# Shaping a minibinder for ribosomal protein bS6

A phenylalanine sits in the loop near the C-terminus of the target, small ribosomal subunit protein bS6 from Thermus thermophilus, offering an aromatic ring for a partner to lean against.

The target sequence: MRRYEVNIVLNPNLDQSQLALEKEIIQRALENYGARVEKVEELGLRRLAYPIAKDPQGYFLWYQVEMPEDRVNDLARELRIRDNVRRVMVVKSQEPFLANA

The starting minibinder, 85 residues long: SYNKYVLVSVNGEDPVFYAVDSPELNIDDVKFGDIIDLRVYFMDDDGLWSAVDGTIDLKDSPTGTVKAVDDDGNELTITVTAEEQ

Predicted starting complex, target first:
Amino acid sequence: MRRYEVNIVLNPNLDQSQLALEKEIIQRALENYGARVEKVEELGLRRLAYPIAKDPQGYFLWYQVEMPEDRVNDLARELRIRDNVRRVMVVKSQEPFLANA
Amino acid sequence: SYNKYVLVSVNGEDPVFYAVDSPELNIDDVKFGDIIDLRVYFMDDDGLWSAVDGTIDLKDSPTGTVKAVDDDGNELTITVTAEEQ
């Protein structure tokens, strides 16, 4: 079991019921791969542009989890299957960003 | 196509994401005396990411710079410049 950050960028044009469905599917995938969710941040709509003006927007979700390290690549692959998932970034993490700042 | 991301927190506030595809990131929406905490993400060969933390303190200077480097030699130079009051 190791700690990871799972960053997910969704289609920015989902309505509330579509967004709720995608979040439910993500939660089930995390559970199926043995992830224990420690923290969730729903960051919302963000531009991806600086310093170059290429501006794909996305709906950002951030999960901090503990999970088996040998399942991480399969989890990332599973999360990318959905058409509404634009990007998945799984990061090795030692400590939460700004946990005690 | 982005191979770098940065979380930027000013004075401990909720972070903002930047997507970066250049060797430099310049931030100027800050004030003299701000403390900027940074987490820089670099994509590794296997599609996992690693993180490097940094801090810029503008207490004694209107400009601060940090160079984030991962174990693979990926680099990002971040410069923060305060506007006048």
């Amino acid at each position: 079991m190791r700690r990871y950050e799972v960053n997910i960028v969704l289609n920015p044009n989902l309505d509330q019921s579509q967004l709720a469905l995608e979040k439910e599917i993500i939660q089930r995938a995390l559970e199926n791969y043995g992830a224990r969710v420690e923290k969730v941040e729903e960051l919302g709509l963000r531009r991806l542009a600086y310093p170059i003006a290429k501006d794909p927007q996305g709906y950002f979700l951030w999960y901090q989890v503990e999970m088996p390290e040998d399942r991480v690549n399969d989890l990332a692959r599973e999360l990318r299957i959905r058409d509404n998932v634009r990007r998945v970034m799984v990061v090795k993490s030692q400590e939460p960003f700004l946990a005690n700042a | 196509s982005y191979n770098k991301y940065v979380l930027v927190s000013v004075n401990g506030e909720d972070p903002v994401f930047y997507a970066v595809d250049s060797p430099e990131l310049n931030i100027d929406d800050v004030k003299f005396g701000d403390i900027i905490d940074l987490r820089v993400y670099f994509m590794d060969d296997d599609g996992l990411w690693s993180a490097v933390d940094g801090t810029i303190d503008l207490k004694d200077s209107p400009t601060g710079t940090v160079k984030a480097v991962d174990d693979d030699g990926n680099e990002l130079t971040i410069t923060v410049t305060a506007e006048e009051q």

Every structure and binding effect described here is computed, and none is measured.

At the start, binder L7, S9, D37 and R39 gather around that phenylalanine, target F97. Binder W49 pairs its backbone with target V90 and K92, while binder F17 rests on target F60. Each design is made from the best so far, called the reference, and is compared with it.

## 1. D21->F, I27->T and Y41->R

Binder Y41, on strand 4, hydrogen-bonds to target E5 and lies against M89 and V91. Binder D21 and I27 have no lasting contacts. What follows from D21->F, I27->T and Y41->R together?

Prediction: Affinity is predicted to be lower, and the start remains the reference. The binder cannot be placed reliably. Arginine might seem a natural partner for target E5, but losing a ring over hydrophobic side chains may cost more. The other changes could also contribute.

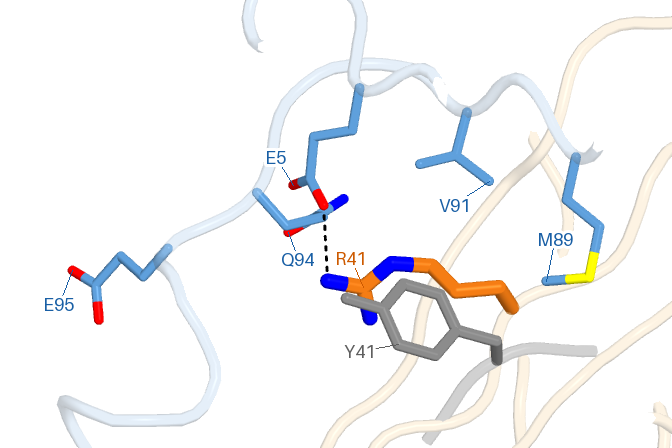
Binder Y41->R near target E5, M89 and V91, with the old side chain gray, the new one orange and target residues blue. Throughout, dashed lines are the polar contacts of just the one model drawn; the description keeps to bonds found in a majority of the models.

## 2. S1->G and L48->H

Binder S1 only grazes target R87, while binder L48, on strand 5, touches target V90. How do S1->G and L48->H fare?

Prediction: The pair is probably inferior by the score and is dropped. No trustworthy pose emerges, so it is only a guess that polar histidine suits target V90 less well than leucine.

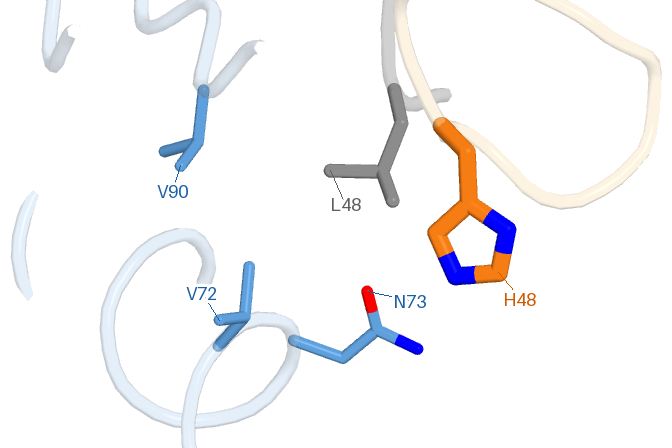
Binder L48->H beside target V72, N73 and V90.

## 3. L7->A and F17->Y

Binder L7, on strand 1, meets target F97, and binder F17, on strand 2, meets target F60. What happens when L7->A trims one side chain and F17->Y adds a hydroxyl to the other?

Prediction: These changes are predicted to improve binding, and both enter the reference. A7 still reaches target F97. Y17 keeps target F60, adds R46 and forms backbone hydrogen bonds with R47 and A49. That strand pairing plausibly explains the gain, though neither change is tested alone.

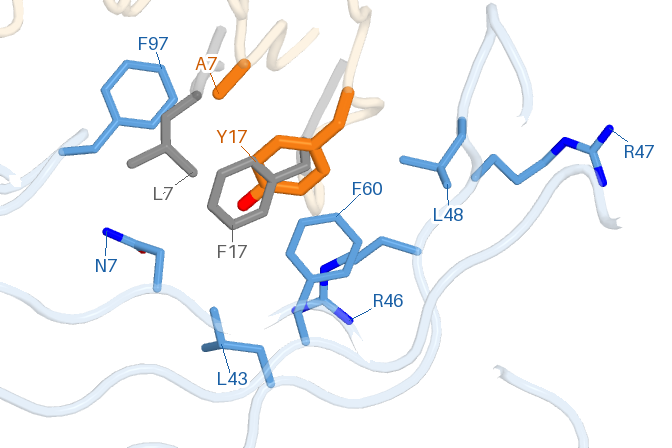
Binder F17->Y and L7->A with target R46, R47, F60 and F97.

## 4. S9->N

Binder S9, on strand 1, nestles against target F97 and L98. What does the larger amide of S9->N do here?

Prediction: The change is computed to be unfavorable, so serine stays. N9 has no stable contact, and binder A7, P15 and D37 all lose target F97. Gains elsewhere, including a salt bridge from binder D44 to target K92, do not compensate. Asparagine may crowd the target's tail out of place.

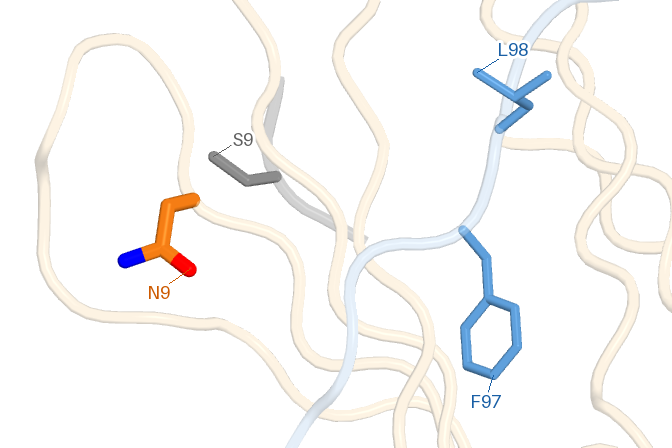
Binder S9->N next to target F97 and L98.

## 5. Y17->Q, Y41->F and W49->V

Binder Y17 pairs with target R47 and A49 and touches R46 and F60. Binder Y41 and W49 both cover target M89 and V91, with W49 also pairing along that strand. Where do Y17->Q, Y41->F and W49->V lead?

Prediction: Predicted affinity is far lower, and none is kept. The complex has no dependable arrangement. Removing large rings from two parts of the interface likely strips away much buried surface, but the blame cannot be divided.

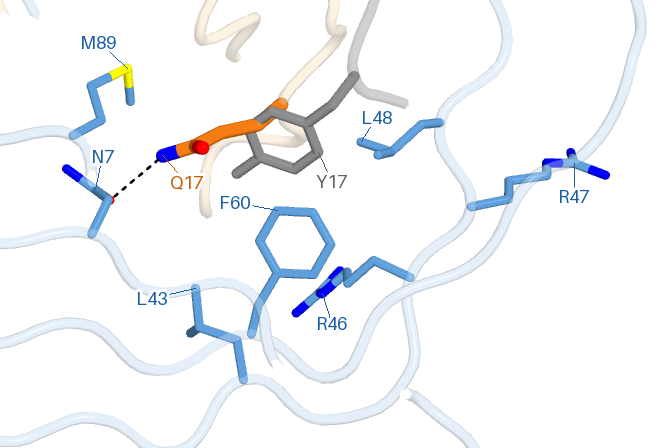
Binder Y17->Q among target R46, R47, L48 and F60.

## 6. Y5->R

Binder Y5, on strand 1, lies against target R87 and M89. What comes of Y5->R, which puts one arginine beside another?

Prediction: Predicted affinity is higher, and R5 joins the reference. It retains target M89 despite the like charge of R87. The binder shifts, its D44 gaining a salt bridge to target K92 while some contacts with F97 and L98 lapse. The local contacts do not explain the gain, which may come from the repositioning.

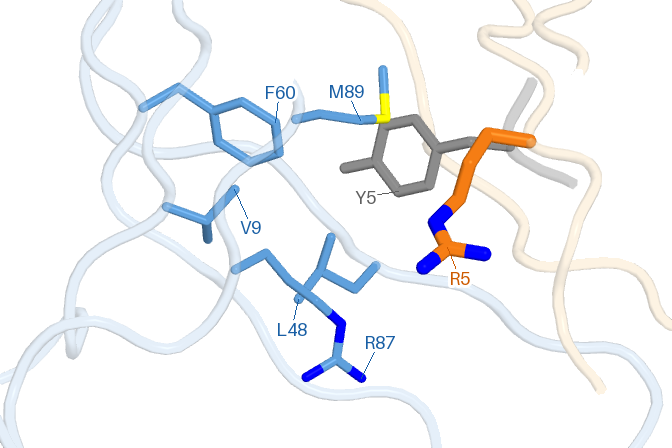
Binder Y5->R with target F60, R87 and M89.

## 7. R5->E, M43->Q and D45->K

Binder R5 touches target M89 and sits close to R87, whereas binder M43 and D45 have no regular partners. How does the charge reversal R5->E perform alongside M43->Q and D45->K?

Prediction: The design is about level by the score, and the reference stands. E5 forms a salt bridge with target R87, and Q43 and K45 stay uninvolved. As the pose moves, binder A7 and S9 reach target F97, but binder D44 loses target K92. Gains and losses may cancel.

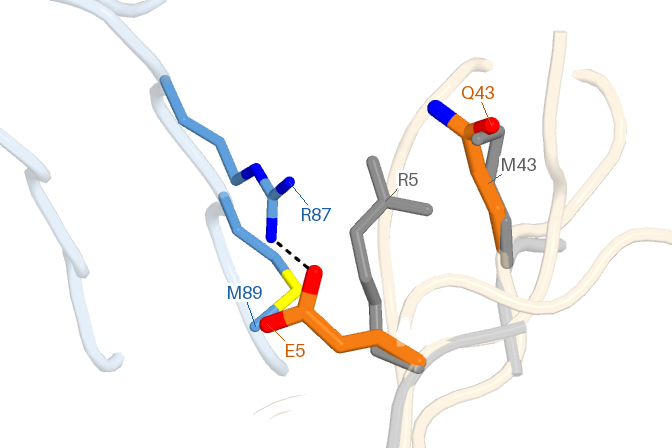
Binder R5->E and M43->Q, shown with target R87 and M89.

## 8. Y2->V, D14->W and L48->I

Binder D14, in a loop, forms a salt bridge with target R46. Binder L48 contacts target V90 and K92, and binder Y2 has no settled contact. What is the effect of Y2->V, D14->W and L48->I?

Prediction: The set is predicted to impair binding severely and is discarded. W14 touches target L43 and R46 but cannot form the salt bridge, I48 adds target V72, and V2 remains free. In the shifted pose, binder Y17 loses its backbone bonds to target R47 and A49. Added hydrophobic contact apparently cannot replace these polar links.

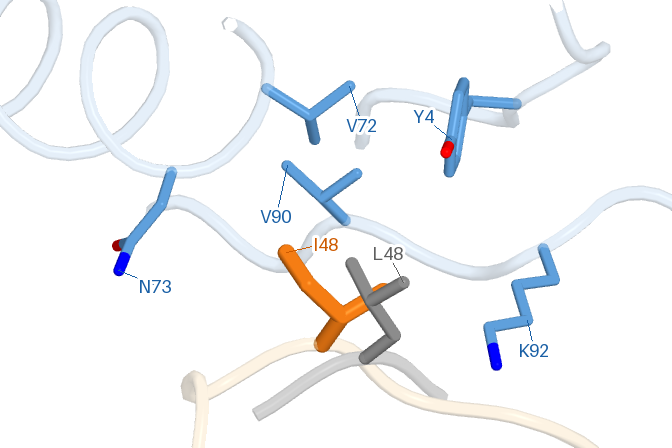
Binder L48->I amid target Y4, V72, V90 and K92.

## 9. V20->T, M43->K and V69->T

Binder V20, M43 and V69, on strands 2, 4 and 6, make no persistent contact with the target. What results from making them more polar through V20->T, M43->K and V69->T?

Prediction: The design is slightly superior by the score and becomes the reference. None of the new residues engages the target. Elsewhere, binder A7 and P15 regain target F97 and binder S9 regains target L98, while binder R5 leaves target M89. The benefit seems indirect and cannot be assigned to one change.

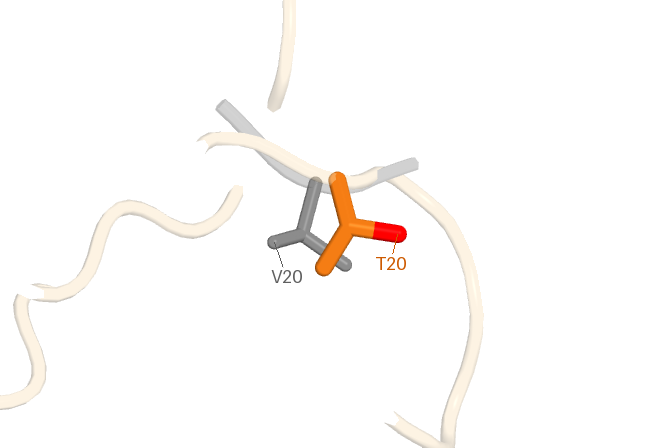
Binder V20->T, with no target residue near enough to draw.

## 10. R5->Y, A19->P and D37->N

Binder R5 now leans on target R87, binder A19 skims target A49, Y50 and P51, and binder D37 meets target F97 and L98. How do R5->Y, A19->P and D37->N compare?

Prediction: This combination is computed to be unfavorable and is set aside. Y5 and N37 keep the same partners, and P19 gains packing and a backbone hydrogen bond with target Y50. Binder D46 loses its backbone bond to target N73, but the contacts offer no clear explanation.

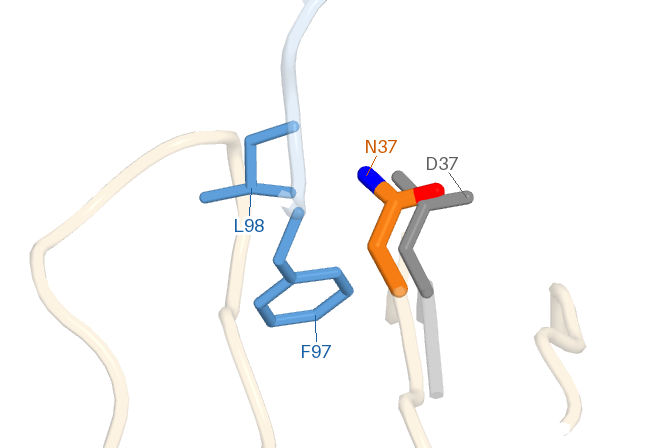
Binder D37->N beside target F97 and L98.

## 11. Y17->E

The ring of binder Y17 lies among target R46, L48 and F60, and its backbone pairs with R47 and A49. With target arginines nearby, what does Y17->E bring?

Prediction: Predicted affinity is slightly lower, so tyrosine is retained. E17 preserves the pairing and forms a salt bridge with target R87, but the ring's packing is gone. Binder A7 and P15 also trade target F97 for A101. The charge pair seems to repay much, though not all, of the loss.

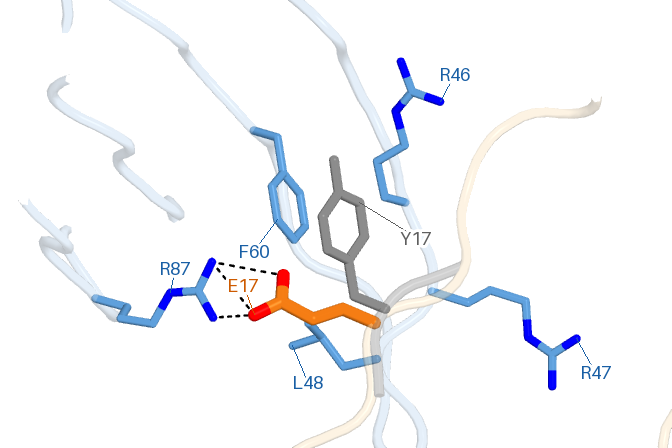
Binder Y17->E with target R46, L48, F60 and R87.

## 12. S1->E and Y2->V

At the binder's N-terminus, S1 has no steady partner, and Y2 now rests on target Y50. What do S1->E and Y2->V do?

Prediction: They are predicted to impair binding, and the reference holds. V2 still touches target Y50, while E1 finds no partner. Valine may cover that ring less well than tyrosine, although the added charge could matter too.

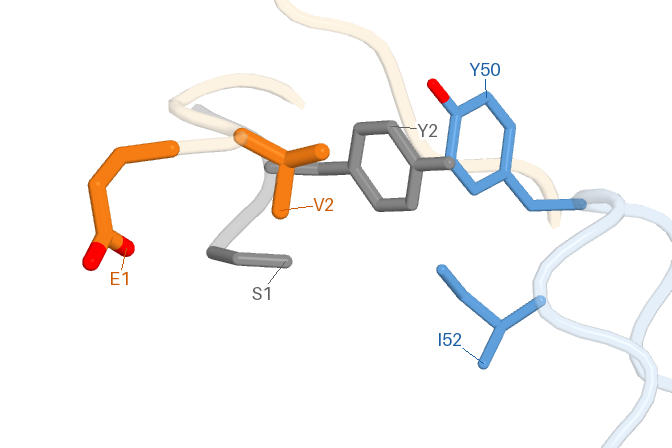
Binder Y2->V and S1->E with target Y50 and I52.

## 13. D14->A, Y17->E and W49->Y

Binder D14 pairs its charge with target R46, binder Y17 contacts target R46, L48 and F60, and binder W49 spans target M89, V90 and V91. How does the design respond to D14->A, Y17->E and W49->Y?

Prediction: It is inferior by the score and goes no further. A14 loses target R46, E17 touches target F60 and bridges to R87, and Y49 keeps its backbone bonds but no longer packs against target V90. Since Y17->E alone costs little, the other changes probably add to the loss.

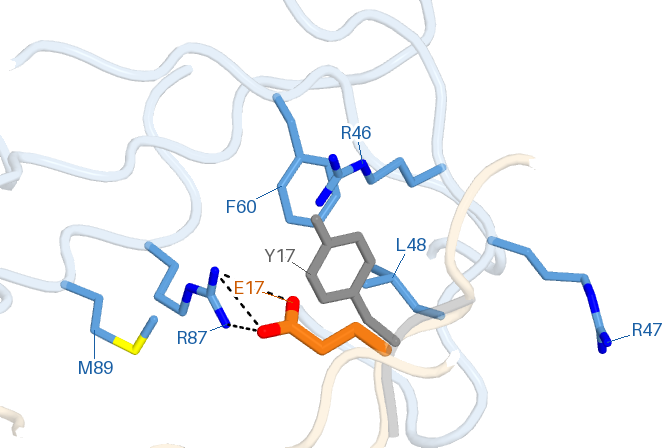
Binder Y17->E near target R46, F60, R87 and M89.

## 14. Y2->F and A51->Q

Binder Y2 contacts target Y50, and binder A51, on strand 5, makes a backbone hydrogen bond to target Q94. What follows when Y2->F removes a hydroxyl and A51->Q lengthens a side chain?

Prediction: The pair is computed to be strongly unfavorable, and neither is adopted. The binder's placement becomes uncertain. Glutamine may crowd the start of the target's tail, or the hydroxyl may matter, but there are no reliable contacts to decide.

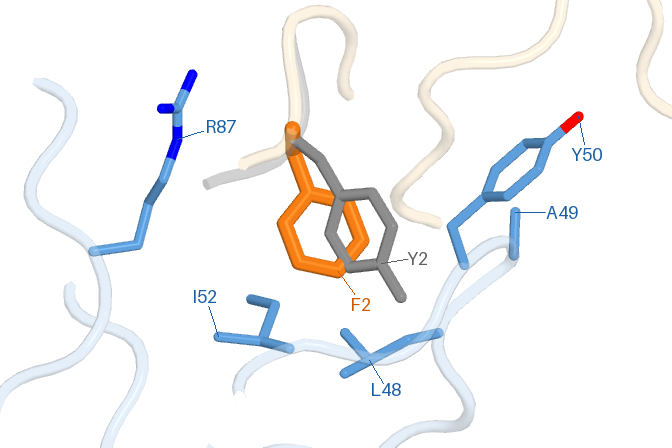
Binder Y2->F near target Y50, I52 and R87, with the old binder laid onto the new pose.

## 15. Y18->I

Binder Y18, on strand 2, lies against target A49. How does the branched aliphatic side chain of Y18->I serve here?

Prediction: Predicted affinity is much lower, and Y18 stays. I18 only brushes target A49 and P51, and binder D46 loses its salt bridge to target K92. New hydrogen bonds, from binder R5 to target Y50 and binder A19 to target A49, do not make up for it. This lone change suggests that tyrosine's reach and broad face matter.

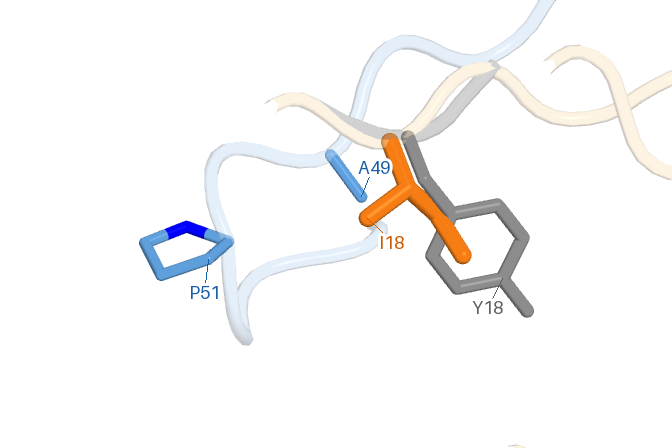
Binder Y18->I next to target A49 and P51.

## 16. Y17->E, W49->Y and S50->R

Binder Y17 sits by target R46, L48 and F60, binder W49 covers target M89 through V91, and binder S50 lightly meets target V91 and Q94. What do Y17->E, W49->Y and S50->R yield?

Prediction: The changes are predicted to impair binding and are left behind. E17 again bridges to target R87, and Y49 again gives up packing on target V90. R50 lands near target K92, so repulsion may add to the small cost of E17.

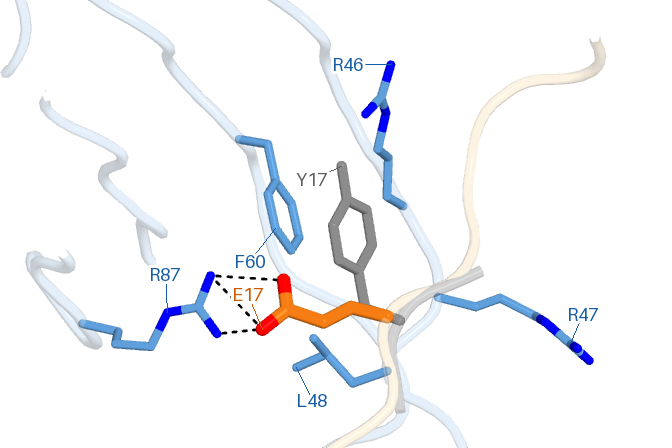
Binder Y17->E among target R46, R47, F60 and R87.

## 17. S9->I

Binder S9 is a polar residue touching hydrophobic target F97 and L98. What happens with the nonpolar S9->I?

Prediction: Isoleucine is inferior by the score, and serine remains. I9 touches target F97 but not L98, while binder P15 loses target F97 and binder D37 loses target L98. Asparagine also disturbs the neighbors, so size probably matters more here than polarity.

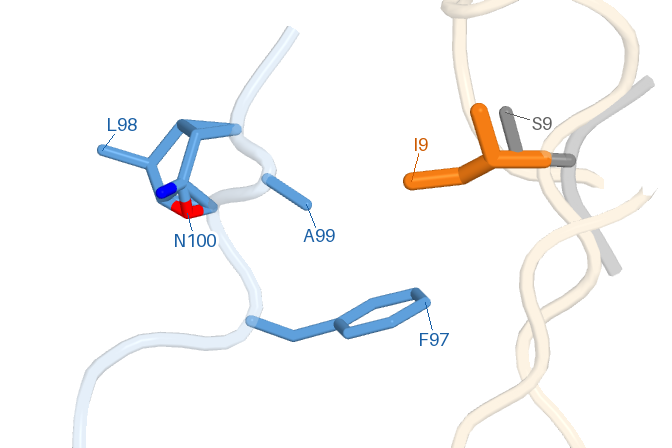
Binder S9->I beside target F97, L98, A99 and N100.

## 18. R5->Y and W49->Y

Binder R5 adjoins target R87, and binder W49 lies along target M89, V90 and V91. Where do R5->Y and W49->Y leave the design?

Prediction: Predicted affinity is essentially unchanged, and the reference is kept. Y5 contacts target Y50 and M89. Y49 retains target M89 and V91 along with the backbone pairing. Tyrosine thus appears workable at position 49, unless the two changes offset each other.

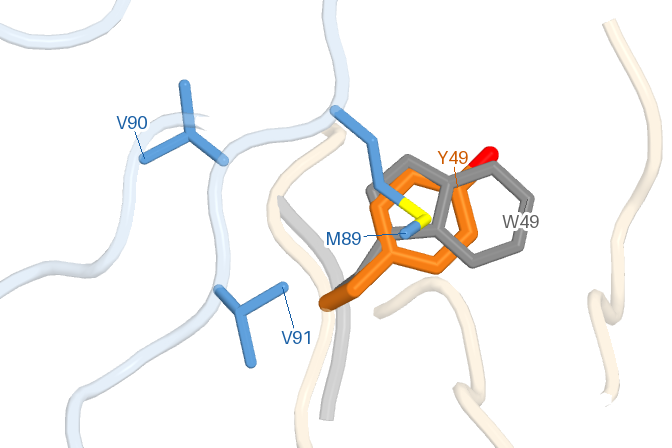
Binder W49->Y against target M89, V90 and V91.

## What the target asks of a binder

The best overall is design 9, carrying Y5->R, L7->A, F17->Y, V20->T, M43->K and V69->T. Its predicted affinity is far higher than that of the start, and its interface is modelled with moderate confidence.

Its sequence: SYNKRVAVSVNGEDPVYYATDSPELNIDDVKFGDIIDLRVYFKDDDGLWSAVDGTIDLKDSPTGTVKATDDDGNELTITVTAEEQ

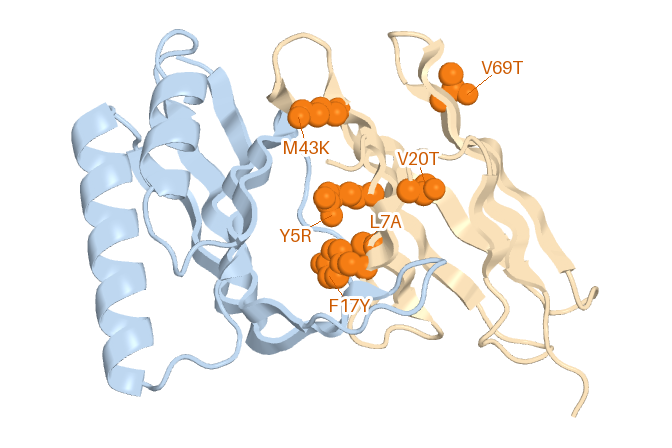
The whole final complex, with the target pale blue, the binder pale orange and side chains that differ from the start as orange spheres.

The predictions favor a binder that pairs its backbone with two target strands and covers them with aromatic side chains. Binder position 17 pairs with target R47 and A49, and tyrosine there also reaches F60, doing slightly better than glutamate. Binder position 18 strongly prefers tyrosine to isoleucine. Binder position 49 pairs with target V90 and K92 and suits tryptophan, or perhaps tyrosine, with binder Y41 and L48 covering the adjacent hydrophobic surface.

Around target F97 and L98, the predictions favor a small serine at binder position 9, which seems to leave room for binder A7, P15, D37 and R39 to hold the tail. Acidic residues complement the basic ones nearby, with binder D14 meeting target R46 and binder D44 and D46 meeting target K92. Binder position 5 favors arginine over tyrosine in the one isolated comparison, but follows no simple charge rule.

The clearest things to avoid are a larger side chain at binder position 9 and the loss of the ring at position 18. Evidence from combined changes also argues against removing binder D14, stripping several interface rings at once, replacing binder Y2 or A51, and placing a positive charge beside target K92.